Scientist: How does a small helical binder cover a surface where aromatic and aliphatic side chains lie among lysines, arginines and polar loops? It has to bury the greasy groups without leaving charges or hydrogen-bonding groups stranded. That is the problem posed by this site on a cytoplasmic protein from Actinomycetes.

The target sequence, possibly a single domain, is: MDTSVQDRAAARTQKLPGAELTHPFGEDWGVWKVCGKVFMLQTQITGEPLVILKSAPMEARALKQAHESITPGYHMNKKHWISLTPGGDMDPRLVDDLVTESYLLVVEKLPRSERPVDPDTFGQPTNGEAK

The starting minibinder is: GLTLLQQEERFLRFLQREFKEDIEYYERVLAESDDEEDKAKTAEVIEETIEFPAENVEILARNLAQQ

Here is the predicted structure of the unmutated complex.
Amino acid sequence: MDTSVQDRAAARTQKLPGAELTHPFGEDWGVWKVCGKVFMLQTQITGEPLVILKSAPMEARALKQAHESITPGYHMNKKHWISLTPGGDMDPRLVDDLVTESYLLVVEKLPRSERPVDPDTFGQPTNGEAK
Amino acid sequence: GLTLLQQEERFLRFLQREFKEDIEYYERVLAESDDEEDKAKTAEVIEETIEFPAENVEILARNLAQQ
Repeated sequence: MDTSVQDRAAARTQKLPGAELTHPFGEDWGVWKVCGKVFMLQTQITGEPLVILKSAPMEARALKQAHESITPGYHMNKKHWISLTPGGDMDPRLVDDLVTESYLLVVEKLPRSERPVDPDTFGQPTNGEAK
Repeated sequence: GLTLLQQEERFLRFLQREFKEDIEYYERVLAESDDEEDKAKTAEVIEETIEFPAENVEILARNLAQQ
């Protein structure tokens, strides 16, 4: 029913250099990778649309405390992954930021020669727009 | 369509494969890199962020026993 968070996250991800979508479980499931590494997943196994993202441990803790719609990453390391569900507390700009942060967390762990962007400068306003 | 158990098993096996491939990738980076900064960061990635939770192993084992 409410696919707003999944749709927003997918729209952001399509703007990320080197991001590739795969469907290992059919069209209703999406797995996004950068340089072969997963940074975002979509699943409905719980009966609700989920977006699963990587997050820094301190930020993940704060996000889960502040948002009822953010929970520990489904079947993932709970310190490093969060799940987003639809809810009134899920501001579209927050979703955009969390997707970008997950992508950058994965990119910064790649060897320097394989990074599609510089994680220290990516996301700076370059056209006079906020991110 | 697929049952909940079948969907869960497929997802967990996918995650298990991805974590194994990630570990193998970073182990190759560690073995082949001449860049000491990349090697130190890679060792941290292997130890801190790549894991397959033990609860997932139990779920997969239980599903096999029910076949």

Colleague: The structures and binding effects here may be plausible, but all are computed and none is measured. Each design is made from the parent, the best design so far, and its edits carry forward only if it improves on that parent.

Scientist: Binder Val45, in helix 2, rests against target Lys109. Is the interaction likely to be reinforced by valine 45 to glutamate?

Colleague: No, likely left as is. Glu45 keeps that contact and forms a salt bridge with target Lys54. The attraction may only repay the cost of taking both charges out of water.

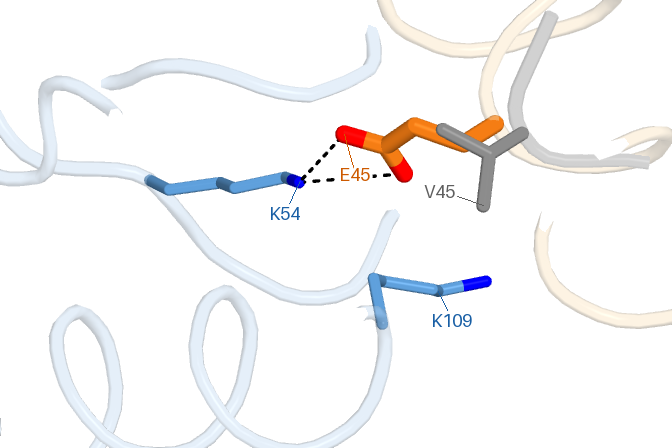
Valine 45 to glutamate near target Lys54 and Lys109, with the old side chain gray, the new one orange and target residues blue. The close-ups each come from a single predicted structure, whose polar contacts are dashed; the text counts only contacts that most of the models share.

Scientist: Binder Gln7, in helix 1, touches target Ile45. Quick sanity check on glutamine 7 to methionine: gain, loss, or wash?

Colleague: A predicted wash. Met7 meets the same isoleucine, so a greasier side chain seems to add little here.

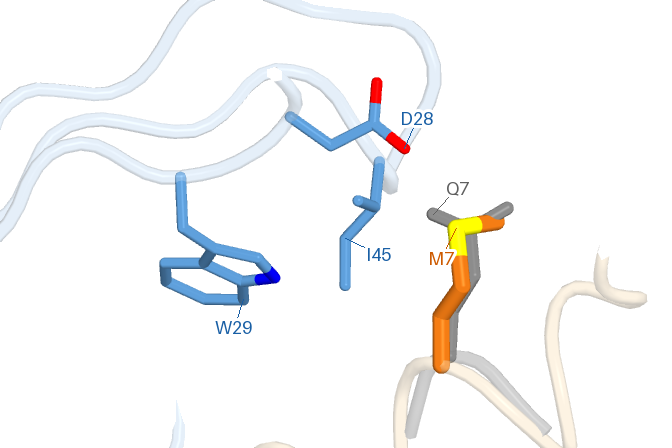
Glutamine 7 to methionine near target Asp28, Trp29 and Ile45.

Scientist: Binder Phe11 nestles among target Phe25, Trp29, Leu41, Tyr74 and His75. In helix 2, binder Lys41 lies near the similarly charged target Arg115, and binder Ile59 grazes target His75. Do phenylalanine 11 to valine, lysine 41 to tyrosine and isoleucine 59 to tyrosine make it bind better?

Colleague: No, it is predicted to bind worse. The binder cannot be placed reliably, so its new contacts are unknown. Losing the large ring is a plausible cause, but the edits are not separated.

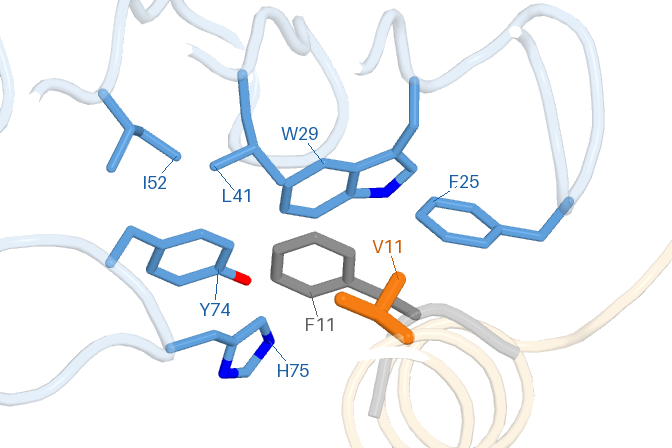
Phenylalanine 11 to valine near target Phe25, Trp29, Leu41, Tyr74 and His75.

Scientist: Binder Gln7 touches target Ile45, while Ser33 in the binder's loop and Phe52 in helix 2 have no lasting partner. Say whether glutamine 7 to methionine, serine 33 to alanine and phenylalanine 52 to glutamate hurt or help.

Colleague: They help, by prediction, and all three enter the parent. Met7 stays against Ile45, and Ala33 remains unengaged. Glu52 forms a salt bridge with target Lys54, a backbone hydrogen bond with target Asn77 and a hydrogen bond with target Trp81, though binder Glu37 loses its bridge to target Arg112. The new polar contacts may contribute, but no single edit can take the credit.

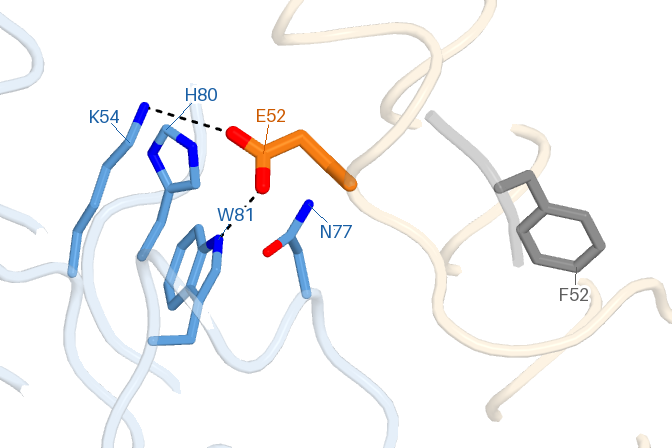
Phenylalanine 52 to glutamate near target Lys54, Asn77 and Trp81, with the old binder overlaid on the new pose.

Scientist: Binder Phe19 leans on target Met76, and binder Pro53 brushes target His75. Consider phenylalanine 19 to tryptophan with proline 53 to histidine. Does that raise, lower, or preserve binding?

Colleague: It raises predicted binding, and this becomes the parent. Trp19 reaches target Met76 and Trp81, while His53 has no stable contact. Binder Glu52 loses its Lys54 bridge and Trp81 hydrogen bond. The larger ring may bury more surface, or removing proline may steady helix 2.

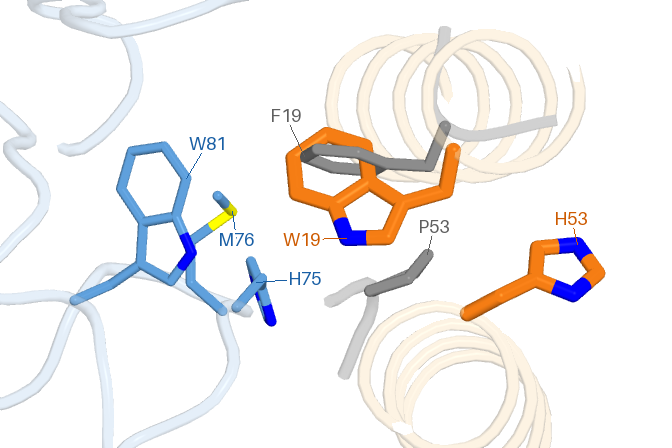
Phenylalanine 19 to tryptophan and proline 53 to histidine near target His75, Met76 and Trp81.

Scientist: Binder Glu52 now lies against target Asn77. True or false: relative to the parent, glutamate 52 to asparagine would favor binding.

Colleague: False; modelled binding is about the same. Asn52 hydrogen-bonds to Asn77, and the negative charge appears dispensable.

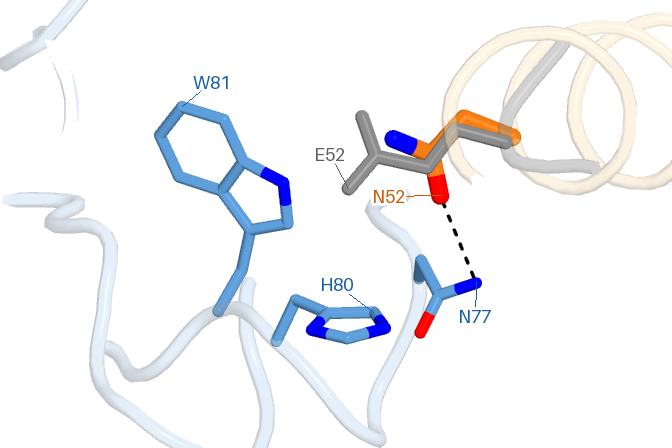
Glutamate 52 to asparagine near target Asn77, His80 and Trp81.

Scientist: In helix 1, binder Leu4 touches target Ile45, binder Arg10 touches target Phe25, and binder Phe11 occupies its largely aromatic pocket. Are leucine 4 to isoleucine, arginine 10 to valine and phenylalanine 11 to serine likely to reinforce the interaction?

Colleague: No, they likely undermine it. Ile4 hardly reaches Ile45, Val10 still meets Phe25, and Ser11 retains only target Phe25 and Trp29. A small polar group probably leaves the pocket underfilled, although the other edits may share the blame.

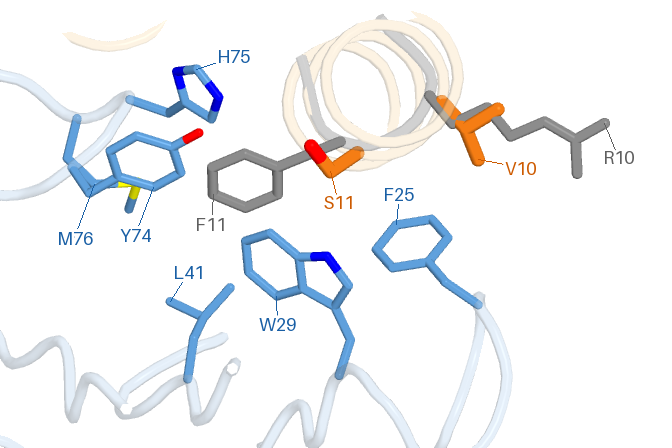
Phenylalanine 11 to serine and arginine 10 to valine near target Phe25, Trp29 and Leu41.

Scientist: Further along helix 1, Phe14 covers target Pro24, Phe25, Val31 and Val38, and binder Asp22 forms a salt bridge with target Lys37. Phenylalanine 14 to valine with aspartate 22 to glutamine: gain, loss, or wash?

Colleague: A large predicted loss. Val14 reaches neither target valine, and Gln22 touches Lys37 without the salt bridge. Both reduced burial and the missing charge pair could matter.

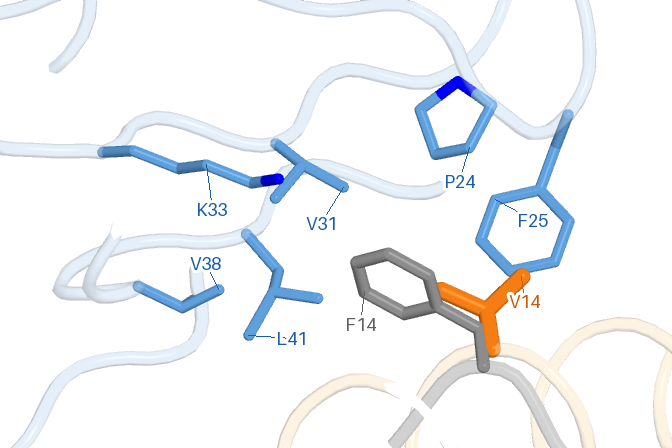
Phenylalanine 14 to valine near target Pro24, Phe25, Val31 and Val38.

Scientist: The parent still has Phe14 on that nonpolar patch. Does phenylalanine 14 to tryptophan make it bind better?

Colleague: Yes, predicted binding goes up greatly, and Trp14 joins the parent. It keeps the phenylalanine's partners and adds target Leu41, so the broader indole ring probably fills the patch more completely. Elsewhere, target Met76 trades contact with binder Trp19 for binder Phe11, and binder Glu52 regains its hydrogen bond to target Trp81.

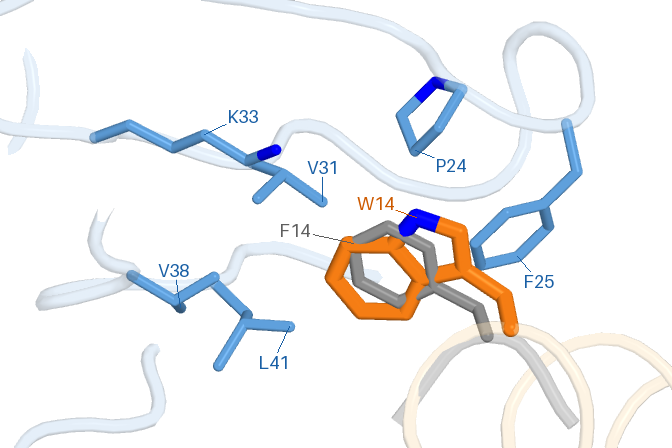
Phenylalanine 14 to tryptophan near target Pro24, Phe25, Val31, Val38 and Leu41.

Scientist: With binder Trp14 on that patch, and binder Glu52 meeting target Asn77 and Trp81, say whether tryptophan 14 to phenylalanine plus glutamate 52 to tryptophan hurts or helps.

Colleague: Neither, by prediction. Phe14 gives up target Val38 and Leu41, while Trp52 spreads over target Lys54, Asn77, His80 and Trp81, hydrogen-bonding to His80. Since tryptophan alone is so much better at 14, the new ring at 52 may be offsetting a loss.

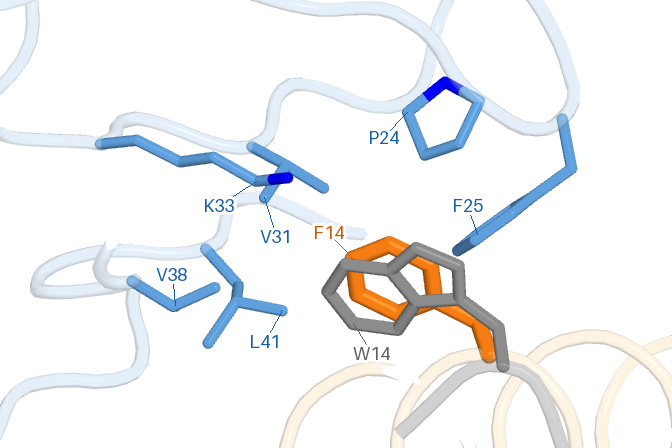
Tryptophan 14 to phenylalanine near target Pro24, Phe25, Val31, Val38 and Leu41.

Scientist: Binder Tyr26, in helix 1, lies along target Lys37 and Lys109, and binder Glu52 still meets target Asn77 and Trp81. Consider tyrosine 26 to asparagine with glutamate 52 to lysine. Is binding raised, lowered, or preserved?

Colleague: Lowered, in the model. Asn26 only skims Lys37, and Lys52 keeps the Asn77 contact but brings positive charge close to target Lys54. Repulsion and the loss of a ring against the lysine chains are both plausible causes.

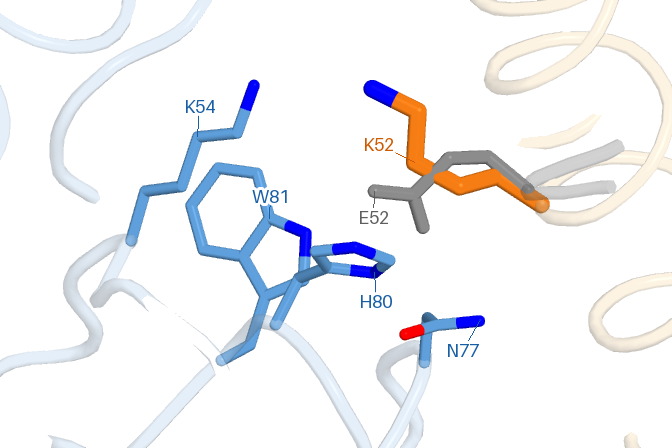
Glutamate 52 to lysine near target Lys54, Asn77 and Trp81.

Scientist: Binder Met7 touches target Ile45, and binder Glu55, in helix 2, hydrogen-bonds to target Asn77. True or false: methionine 7 to glutamine with glutamate 55 to aspartate would favor binding.

Colleague: False; binding is expected to be unaffected. Both residues keep their neighbors, though the shorter Asp55 drops the hydrogen bond, which suggests that bond is worth little.

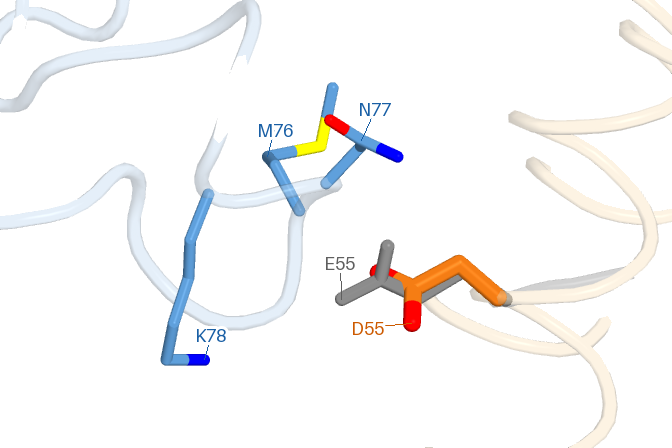
Glutamate 55 to aspartate near target Met76, Asn77 and Lys78.

Scientist: Binder Leu4 also touches target Ile45, and the parent's Glu55 retains its bond to target Asn77. Are leucine 4 to phenylalanine and glutamate 55 to tyrosine likely to reinforce the interaction?

Colleague: No, they likely leave it as is. Phe4 meets Ile45 while binder Met7 loses it, and Tyr55 lies against target Met76 and Asn77 without the hydrogen bond. This looks like an even trade.

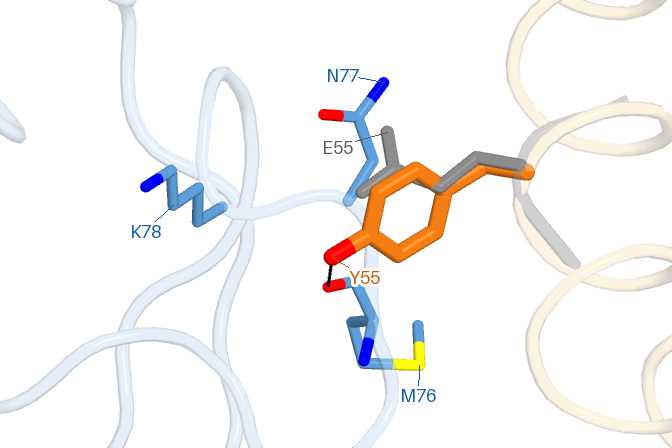
Glutamate 55 to tyrosine near target Met76, Asn77 and Lys78.

Scientist: Along that target loop, Asn77 meets binder Glu55 and His75 meets binder Ile59. Glutamate 55 to lysine with isoleucine 59 to lysine: gain, loss, or wash?

Colleague: A computed wash. Lys55 touches Asn77, and Lys59 touches target His75 and Met76. Their long carbon chains may supply contact while the charged tips stay in water.

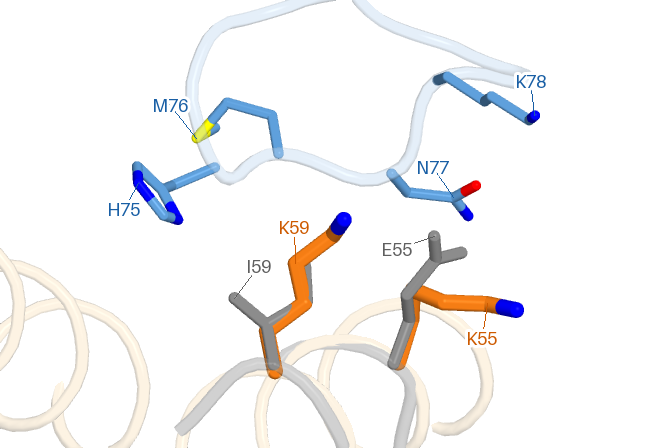
Isoleucine 59 to lysine and glutamate 55 to lysine near target His75, Met76 and Asn77.

Scientist: Binder Trp14 spans its patch as far as target Val38 and Leu41, and binder Glu52 hydrogen-bonds to target Trp81. Do tryptophan 14 to tyrosine and glutamate 52 to asparagine make it bind better?

Colleague: No, predicted binding is worse. Tyr14 hydrogen-bonds to target Lys33 but loses Val38 and Leu41, and Asn52 bonds to target Asn77. Asn52 alone is neutral in an earlier parent, so position 14 is the likelier cause: a polar bond seems a poor substitute for the indole's coverage.

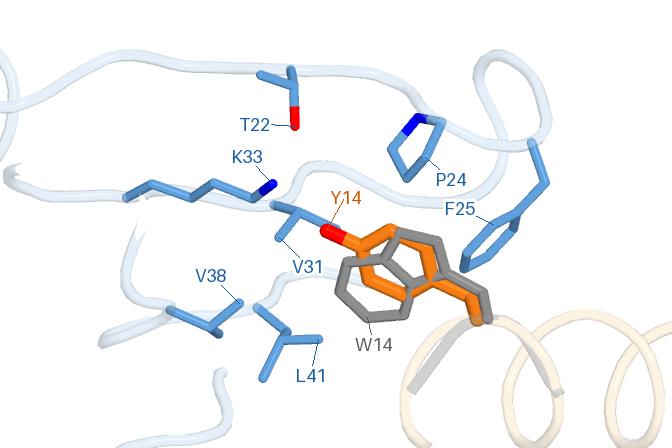
Tryptophan 14 to tyrosine near target Val31, Lys33, Val38 and Leu41.

Scientist: In helix 1, binder Glu8 hydrogen-bonds to target Tyr74 and His75, and binder Arg10 to the backbone of target Phe25. Say whether glutamate 8 to phenylalanine with arginine 10 to aspartate hurts or helps.

Colleague: It hurts predicted binding badly. Phe8 touches the same two rings without hydrogen bonds, Asp10 has no persistent contact, and binder Phe11 slips off His75. The lost polar links may help seat the helix, though either edit could dominate.

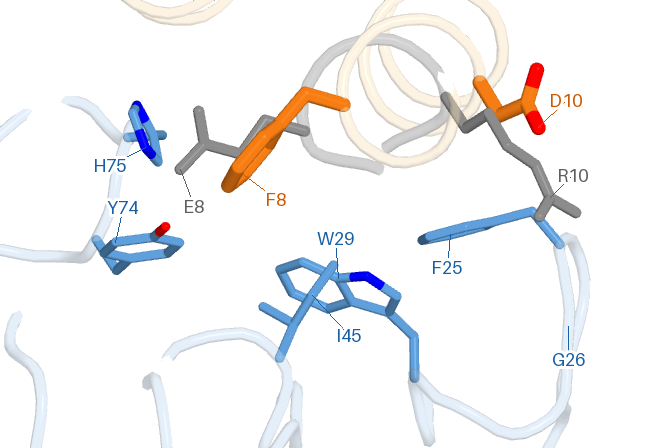
Glutamate 8 to phenylalanine and arginine 10 to aspartate near target Phe25, Tyr74 and His75.

Scientist: Binder Glu52 meets target Asn77 and Trp81, while Ala61, later in the same helix, has no regular partner. Consider glutamate 52 to phenylalanine with alanine 61 to arginine. Does that raise, lower, or preserve binding?

Colleague: It preserves modelled binding. Phe52 contacts target Lys54, Asn77, His80 and Trp81, and Arg61 stays unengaged. Ring contact may replace what the glutamate's hydrogen bond provides.

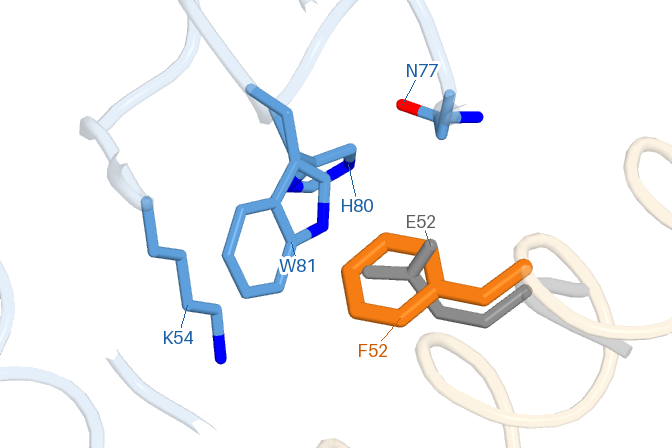
Glutamate 52 to phenylalanine near target Lys54, Asn77, His80 and Trp81.

Scientist: Binder Phe11 sits among target Phe25, Trp29, Leu41, His75 and Met76. Binder Leu12 grazes His75, and binder Lys41 bonds to the backbone of target Glu108, near target Arg115. True or false: phenylalanine 11 to isoleucine, leucine 12 to phenylalanine and lysine 41 to tyrosine would favor binding.

Colleague: False; they are predicted to disfavor it strongly. Ile11 loses Leu41 and Met76, Phe12 finds no stable partner, and Tyr41 keeps the backbone bond. Binder Glu8 also loses target Tyr74. An underfilled pocket is again a likely cause, though position 11 never changes alone.

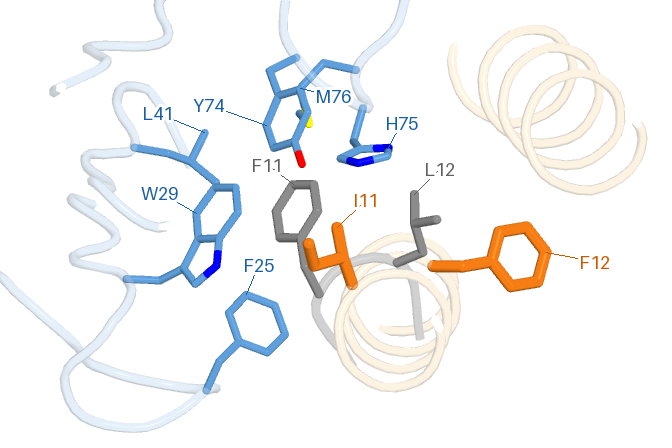
Phenylalanine 11 to isoleucine and leucine 12 to phenylalanine near target Phe25, Trp29, Leu41 and Met76.

Scientist: Which design is best overall?

Colleague: The parent carrying Met7, Trp14, Trp19, Ala33, Glu52 and His53. It is predicted to bind far better than the starting design, and its interface is modelled with confidence.

Its sequence is: GLTLLQMEERFLRWLQREWKEDIEYYERVLAEADDEEDKAKTAEVIEETIEEHAENVEILARNLAQQ

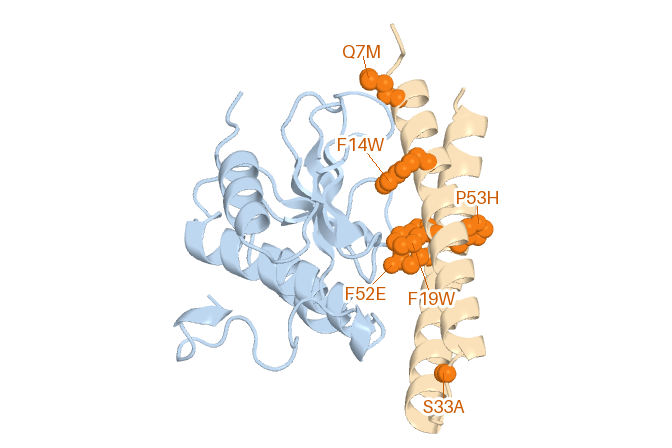
The whole final complex, with the target pale blue, the binder pale orange and side chains that differ from the start as orange spheres.

Scientist: So what does this target want from a binder?

Colleague: The predictions favor large aromatic side chains on helix 1, facing the surface around target Phe25 and Leu41. Tryptophan at binder position 14 has the clearest support. Phenylalanine at 11 looks important, since every design with a smaller residue there fares worse, and tryptophan at 19 belongs to an improving pair of edits.

Around that core, they favor keeping binder Glu8 and Arg10 as hydrogen-bonding partners, and binder Asp22 and Tyr26 against target Lys37, although this evidence comes from combined edits. Binder positions 7, 45, 55 and 59 appear tolerant, and 52 accepts acidic, amide or aromatic side chains. An added salt bridge or hydrogen bond does not by itself promise a gain. The predictions argue against shrinking the rings at 11 and 14, stripping away the polar links beside them and, more tentatively, placing a positive charge next to target Lys54.